Researcher: Which surface does this antibody Fv cover?

Modeller: A patch made mostly of strands and loops, mixing charged and hydrophobic side chains, on a bacterial protein containing the N-terminal domain of the thiol:disulfide interchange protein DsbD. Every structure and binding outcome here is predicted by computation, not measured.

Researcher: The target is: MGRALALLAGCLLLSPTANADLADLLGDRPTILSPQQAFAPQLVAGADGRLQVQFRIAPGHYLYRDRLQLTDATGAPLQAELPPGDVYDDPEFGRVAVLRGDQNIHLPVPARPGAAIGLRYQGCAQDRLCYAPVSVQLQLPE

The starting design is: VH: QITLKESGPTLVKPTQTLTLTCTFSGFSLSTTKFEVSWIRQPPGKALEWLALIPWSGDFFNNPSLKSRLTVTKDTSKNQVVLTMTNMDPVDTATYYCARAFWDGSFAYWGQGTLVTVSS VL: DIQMTQSPSSLSTSVGDRVTITCRASQGIYSALAWYQQKPGKAPKLLIYEASSLESGVASRFSGSGSGTDFTFTISSLQPEDVATYFCQQIDWSFSTFGQGTKLEIK

Co-folded model of the target and the binder:
Amino acid sequence: MGRALALLAGCLLLSPTANADLADLLGDRPTILSPQQAFAPQLVAGADGRLQVQFRIAPGHYLYRDRLQLTDATGAPLQAELPPGDVYDDPEFGRVAVLRGDQNIHLPVPARPGAAIGLRYQGCAQDRLCYAPVSVQLQLPE
Amino acid sequence: QITLKESGPTLVKPTQTLTLTCTFSGFSLSTTKFEVSWIRQPPGKALEWLALIPWSGDFFNNPSLKSRLTVTKDTSKNQVVLTMTNMDPVDTATYYCARAFWDGSFAYWGQGTLVTVSS
Amino acid sequence: DIQMTQSPSSLSTSVGDRVTITCRASQGIYSALAWYQQKPGKAPKLLIYEASSLESGVASRFSGSGSGTDFTFTISSLQPEDVATYFCQQIDWSFSTFGQGTKLEIK
Repeated sequence: MGRALALLAGCLLLSPTANADLADLLGDRPTILSPQQAFAPQLVAGADGRLQVQFRIAPGHYLYRDRLQLTDATGAPLQAELPPGDVYDDPEFGRVAVLRGDQNIHLPVPARPGAAIGLRYQGCAQDRLCYAPVSVQLQLPE
Repeated sequence: QITLKESGPTLVKPTQTLTLTCTFSGFSLSTTKFEVSWIRQPPGKALEWLALIPWSGDFFNNPSLKSRLTVTKDTSKNQVVLTMTNMDPVDTATYYCARAFWDGSFAYWGQGTLVTVSS
Repeated sequence: DIQMTQSPSSLSTSVGDRVTITCRASQGIYSALAWYQQKPGKAPKLLIYEASSLESGVASRFSGSGSGTDFTFTISSLQPEDVATYFCQQIDWSFSTFGQGTKLEIK
């Protein structure tokens, strides 16, 4: 088995193209998501009548818990009730708390039509890249 | 202590493929997490971001150029390589490699290499 | 795409004067902005990150301010060695945009 295969491979299949063909057959590497796709923040009204920021964190991604920044429409800081998260040894910041999966961030702000906040967040695609911070304005429907 | 240096041809003809190499000193690509960008500057014009490659080897291109750009790494040579196809005279620029800071700004730059595209 | 409009395109003033350069984003970018100095034949040098944070080793006469769409870079007292072109950068995770630059000269 090994003898015959080695002789045939040596004589007939001197083909680096077989390895290239296999790579082509396996297809492209998975697309890296944008931060908007990976974390998908949105502003919602909570059952208590106050604002929440919801994150839908894609598998294989995490947010830095303590690097979340939330501001009102004037840019003034908002107090947020952050989930506890898990400690992770991050390649950029070392041992830090991170958030994974679906997360709700509670704000002490009434949820009125058209309410808007500023959000700055930062996270990583684990073992692929760490994103620069992202800043967005989130708004409830009018 | 950390330095980056671009190398490659300084003159290419239209339709040719450009290959530029960024060589790192002061850290090892095989043991260090990094995010490196290629950036160009046409003479007298603004900087234009071209592509990013993180330590994983995935890469992202400027959407306006993505079909023309490939970025790879060779950690055994401590190098990152830019390949840009179908060069045109409008691609004449100084090409830089730069290492991104945690916030996406660039604190470390190579010296740059001028690439002229002409007949 | 976010467009960055930088003004003025050139500026000539005297040693000791206050210099002000502005960048305006076509849409809100909060504080995701950096400022660079570039001298002829040299790579850009990072001066200000996160709109207002001074990079290590940069002289305190340089400062940045603003958020949202309007950003200001200031040299409080112009020195001869500050003759250069200055650029802003809008930072995005996959695609950064740079201002056109302001060429600063001394009268």

Numbering runs sequentially along each chain. Binder residues are marked heavy or light, and all others are the target's. What does heavy F60G do?

Modeller: Heavy Phe60, in CDR-H2, rests against Ile32 and Leu129. The variant greatly underperforms the start in silico. No reliable pose emerges, perhaps because glycine leaves that hydrophobic patch uncovered.

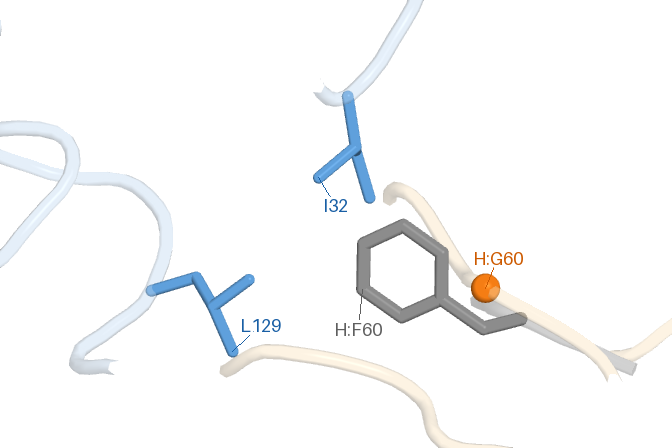
Heavy F60G with Ile32 and Leu129, showing the old side chain in gray, the new in orange and target residues in blue. These views use one predicted model apiece and draw its polar contacts as dashes; the text goes by what most predictions agree on, which may be fewer bonds.

Researcher: And heavy P54Y?

Modeller: Heavy Pro54, in the same loop, touches Arg128 and Leu129. This step far outperforms the start in silico and becomes the incumbent, on which we build. Tyrosine contacts Leu129 and the pose shifts: heavy Lys33 gains a hydrogen bond to Tyr62 and a salt bridge to Asp90, and light Trp93 reaches Ile32. These gains may outweigh the lost contacts of heavy Glu35 with Cys130 and heavy Trp102 with Glu92.

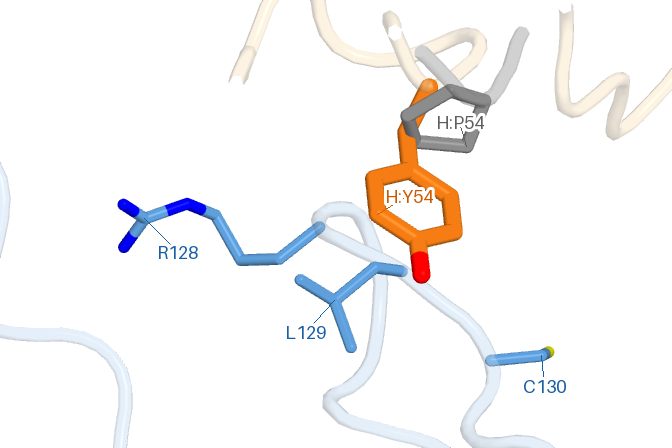
Heavy P54Y with Arg128, Leu129 and Cys130.

Researcher: What about light S31E?

Modeller: Light Ser31, in CDR-L1, grazes Ser135. The substitution underperforms the incumbent in silico. Glutamate also just brushes Ser135, so it may add charge without a partner, although heavy Ser56 gains a backbone hydrogen bond to Arg29.

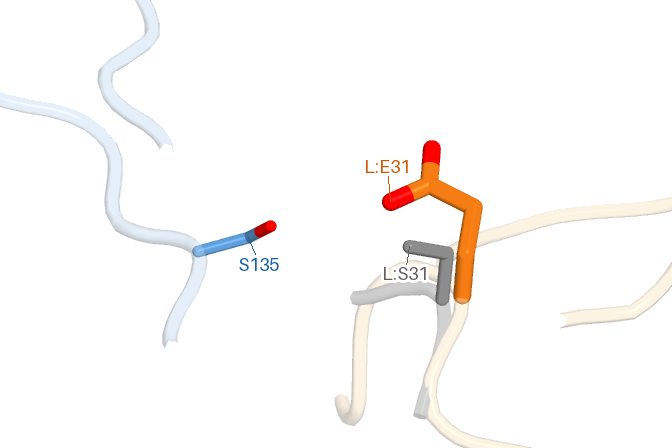
Light S31E with Ser135.

Researcher: Heavy K33R and E35R together?

Modeller: In CDR-H1, heavy Lys33 engages Tyr62, Asp90 and Pro91, while heavy Glu35 now lacks a stable contact. In silico the pair outperforms the incumbent, and both carry forward. Heavy Arg33 keeps those partners, heavy Arg35 forms a salt bridge with Glu92, and heavy Trp102 settles against Gln122. Positive charge probably suits this acidic stretch, but neither substitution can be credited alone.

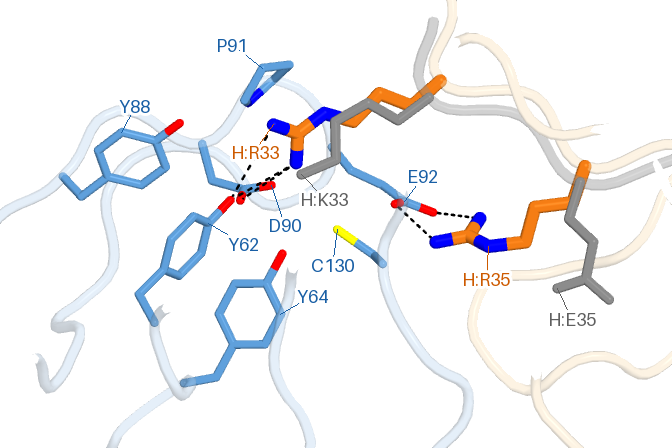
Heavy K33R and E35R with Tyr62, Asp90, Pro91 and Glu92.

Researcher: How does heavy W102K fare?

Modeller: Heavy Trp102, in CDR-H3, lies against Phe93, Gln122 and Pro133, with a backbone hydrogen bond to Gln122. Lysine underperforms in silico. It touches Glu92 and Phe93 but loses that bond, which may contribute.

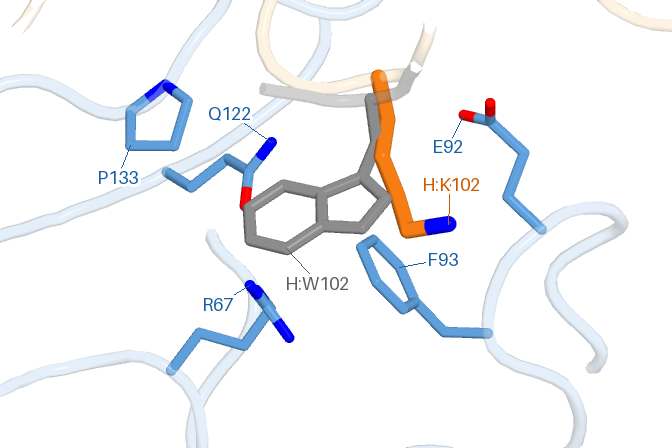
Heavy W102K with Glu92, Phe93, Gln122 and Pro133.

Researcher: And heavy W102F, replacing the same contacts with Phe93, Gln122 and Pro133?

Modeller: It underperforms in silico too. Phenylalanine meets Arg67 and Phe93 and retains the backbone bond, so an aromatic ring plus that bond seems insufficient to match tryptophan.

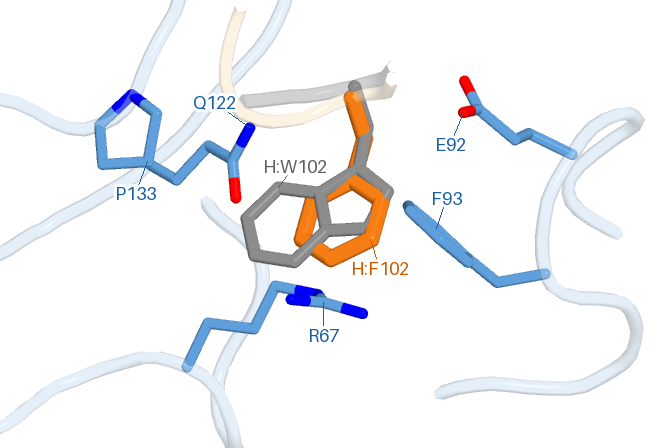
Heavy W102F with Arg67, Phe93, Gln122 and Pro133.

Researcher: What of heavy F60I with light I91L?

Modeller: Heavy Phe60 now leans on Leu129, and light Ile91, in CDR-L3, has no consistent partner. This step underperforms in silico. Heavy Ile60 touches Ile32 instead, and light Leu91 remains unengaged. Light Trp93 also loses Leu129. Uncovering that leucine may outweigh new contacts elsewhere with Asp127 and Gln137, though the two substitutions' effects cannot be separated.

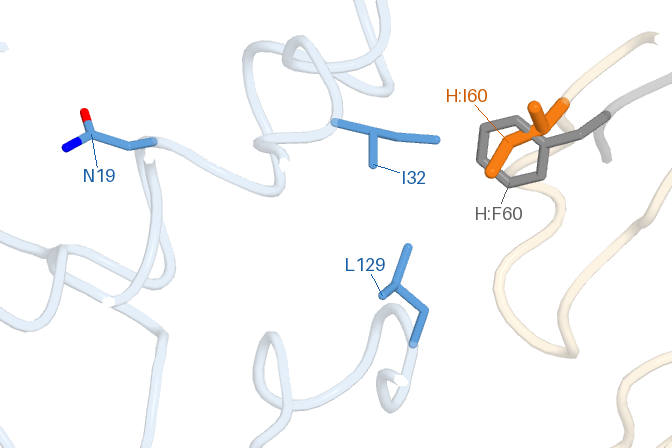
Heavy F60I with Asn19, Ile32 and Leu129.

Researcher: And heavy W102P?

Modeller: Again the tryptophan against Phe93, Gln122 and Pro133 is replaced. In silico the variant performs about level with the incumbent, which stays. Proline keeps Phe93 and the backbone bond to Gln122, and heavy Arg33 adds contact with Glu92. The contacts don't readily explain why proline holds up when phenylalanine doesn't; loop rigidity is one possibility.

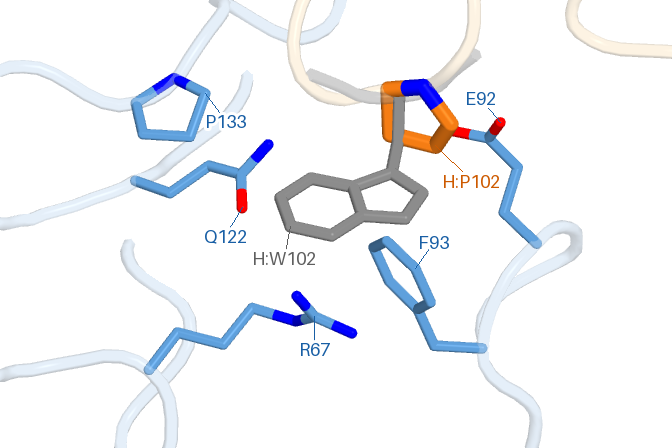
Heavy W102P with Phe93, Gln122 and Pro133.

Researcher: What happens with heavy F60W?

Modeller: It enlarges the ring resting on Leu129, and the result underperforms in silico. Tryptophan reaches both Ile32 and Leu129, so lost contact is no explanation. Phenylalanine may simply fit the space better.

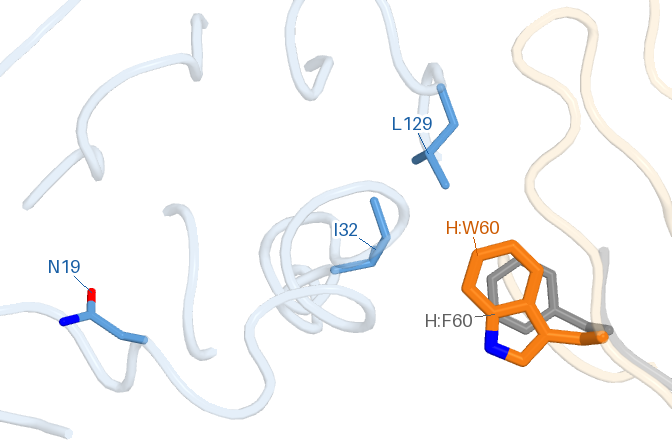
Heavy F60W with Asn19, Ile32 and Leu129.

Researcher: Heavy W55Y with heavy N61D?

Modeller: In CDR-H2, heavy Trp55 covers Arg128, Leu129 and Cys130, while heavy Asn61 makes no lasting contact. The pair underperforms in silico by a wide margin. Heavy Tyr55 touches Asp127 and Arg128, hydrogen bonding to the latter's backbone, and heavy Asp61 finds no partner. Heavy Arg33 loses its bonds to Tyr62 and Asp90, and light Trp93 loses Leu129, suggesting a wider disturbance that either substitution could cause.

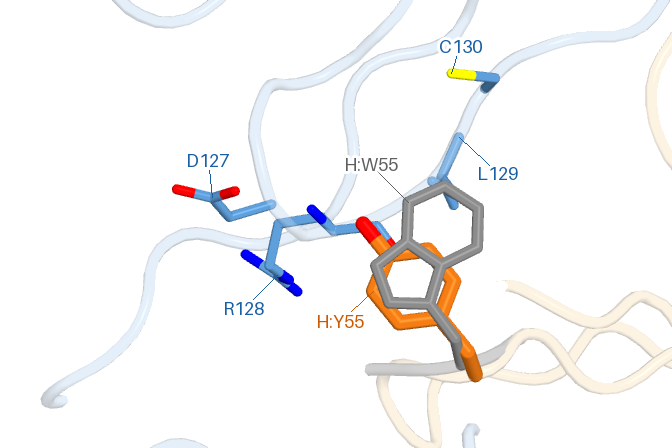
Heavy W55Y with Asp127, Arg128, Leu129 and Cys130.

Researcher: And heavy Y54F with heavy W102I?

Modeller: Heavy Tyr54 contacts Leu129, and heavy Trp102 contacts Phe93, Gln122 and Pro133. In silico, this combination severely underperforms. Heavy Phe54 keeps Leu129, while heavy Ile102 meets Glu92 and Phe93 without the backbone bond. Heavy Arg33 loses Tyr62 and light Trp93 loses Leu129. These losses probably add up, but neither substitution is isolated.

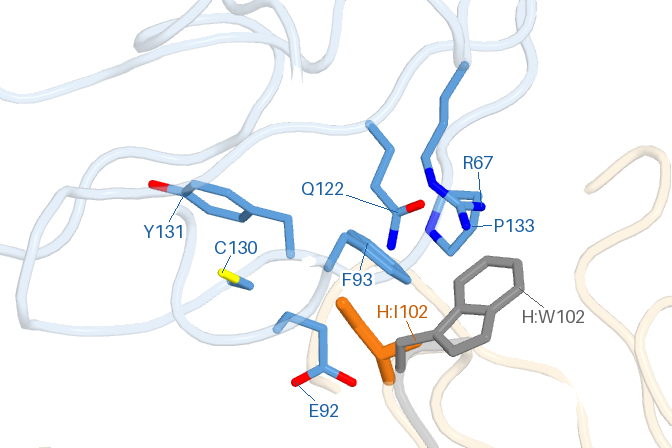
Heavy W102I with Glu92, Phe93, Gln122 and Pro133.

Researcher: What does light E50R do?

Modeller: Light Glu50, in CDR-L2, forms a salt bridge with Arg120. Reversing the charge underperforms in silico. The new arginine sits near Arg120, likely turning attraction into repulsion.

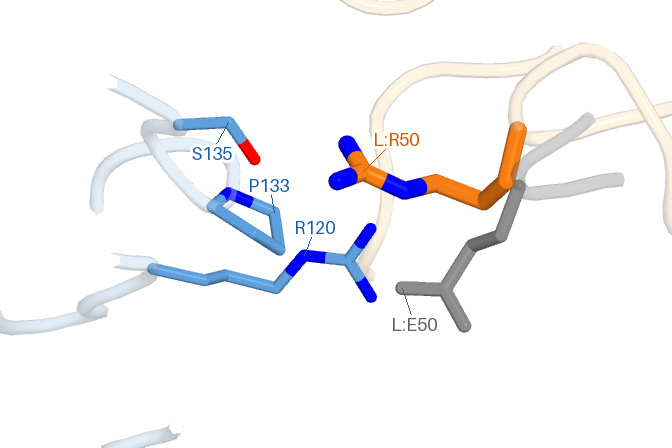
Light E50R with Arg120, Pro133 and Ser135.

Researcher: And light A32D?

Modeller: Light Ala32, in CDR-L1, has no stable contact. The substitution outperforms the incumbent in silico and is kept. Aspartate gives Arg120 another salt bridge, the likely source of the gain. Meanwhile heavy Arg33 adds a hydrogen bond to Tyr88, and heavy Trp102 loses its packing against Gln122.

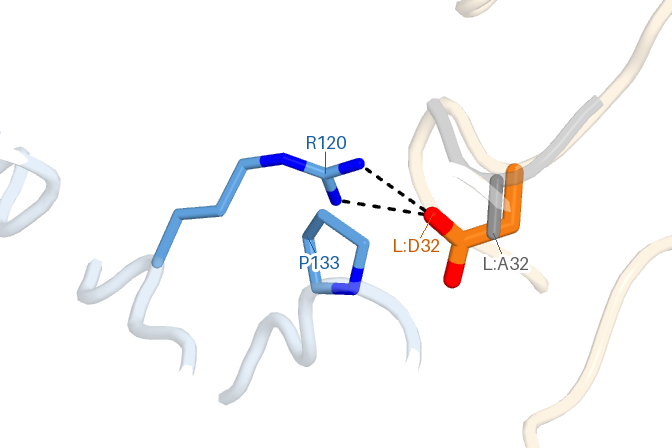
Light A32D with Arg120 and Pro133.

Researcher: How about light D92S?

Modeller: Light Asp92, in CDR-L3, has no regular partner on the target. Serine underperforms in silico. It only skims Ala132, and heavy Trp102 regains its packing against Gln122, so the contacts leave this result unexplained.

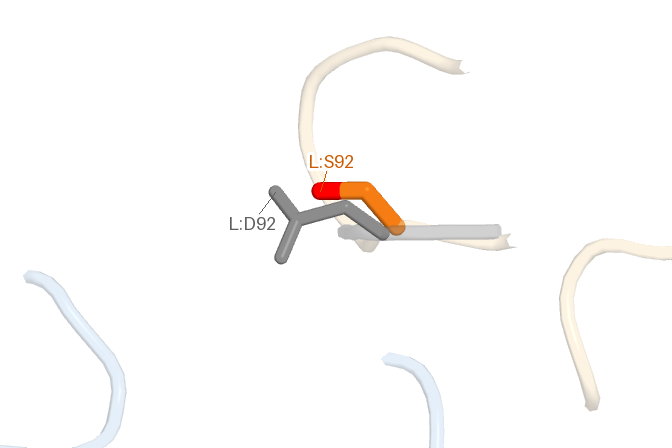
Light D92S, with no target residue near enough to draw.

Researcher: Which design is best overall?

Modeller: The one carrying heavy K33R, E35R and P54Y with light A32D, which far outperforms the start in silico and has a confidently predicted interface.

Its sequence is: VH: QITLKESGPTLVKPTQTLTLTCTFSGFSLSTTRFRVSWIRQPPGKALEWLALIYWSGDFFNNPSLKSRLTVTKDTSKNQVVLTMTNMDPVDTATYYCARAFWDGSFAYWGQGTLVTVSS VL: DIQMTQSPSSLSTSVGDRVTITCRASQGIYSDLAWYQQKPGKAPKLLIYEASSLESGVASRFSGSGSGTDFTFTISSLQPEDVATYFCQQIDWSFSTFGQGTKLEIK

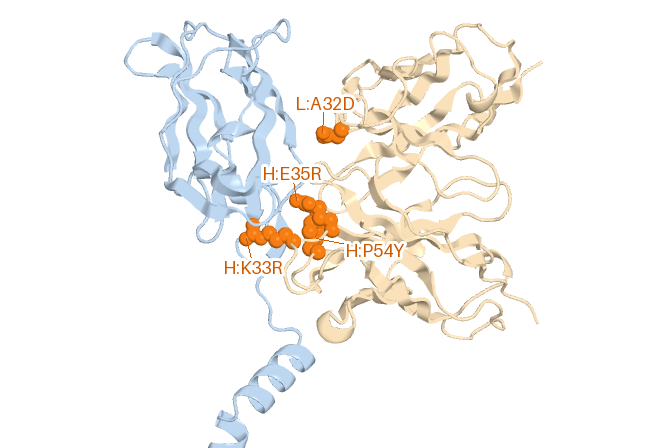
The final complex, with the target pale blue, the binder pale orange and side chains that differ from the start as orange spheres.

Researcher: So what does this target want from a binder?

Modeller: The predictions favor complementary charges around an aromatic center. Heavy Tyr54, Trp55 and Phe60 join light Trp93 around Leu129. Arginines at heavy 33 and 35 meet Asp90 and Glu92, heavy Asp58 pairs with Arg29 and Arg128, and acidic side chains at light 32 and 50 share Arg120. Heavy 102 contacts Phe93 and makes a backbone bond to Gln122, with tryptophan or proline preferred to lysine or phenylalanine.

They disfavor glycine or tryptophan at heavy 60, positive charge beside Arg120, glutamate at light 31, serine at light 92, and combinations that strip contacts from Leu129.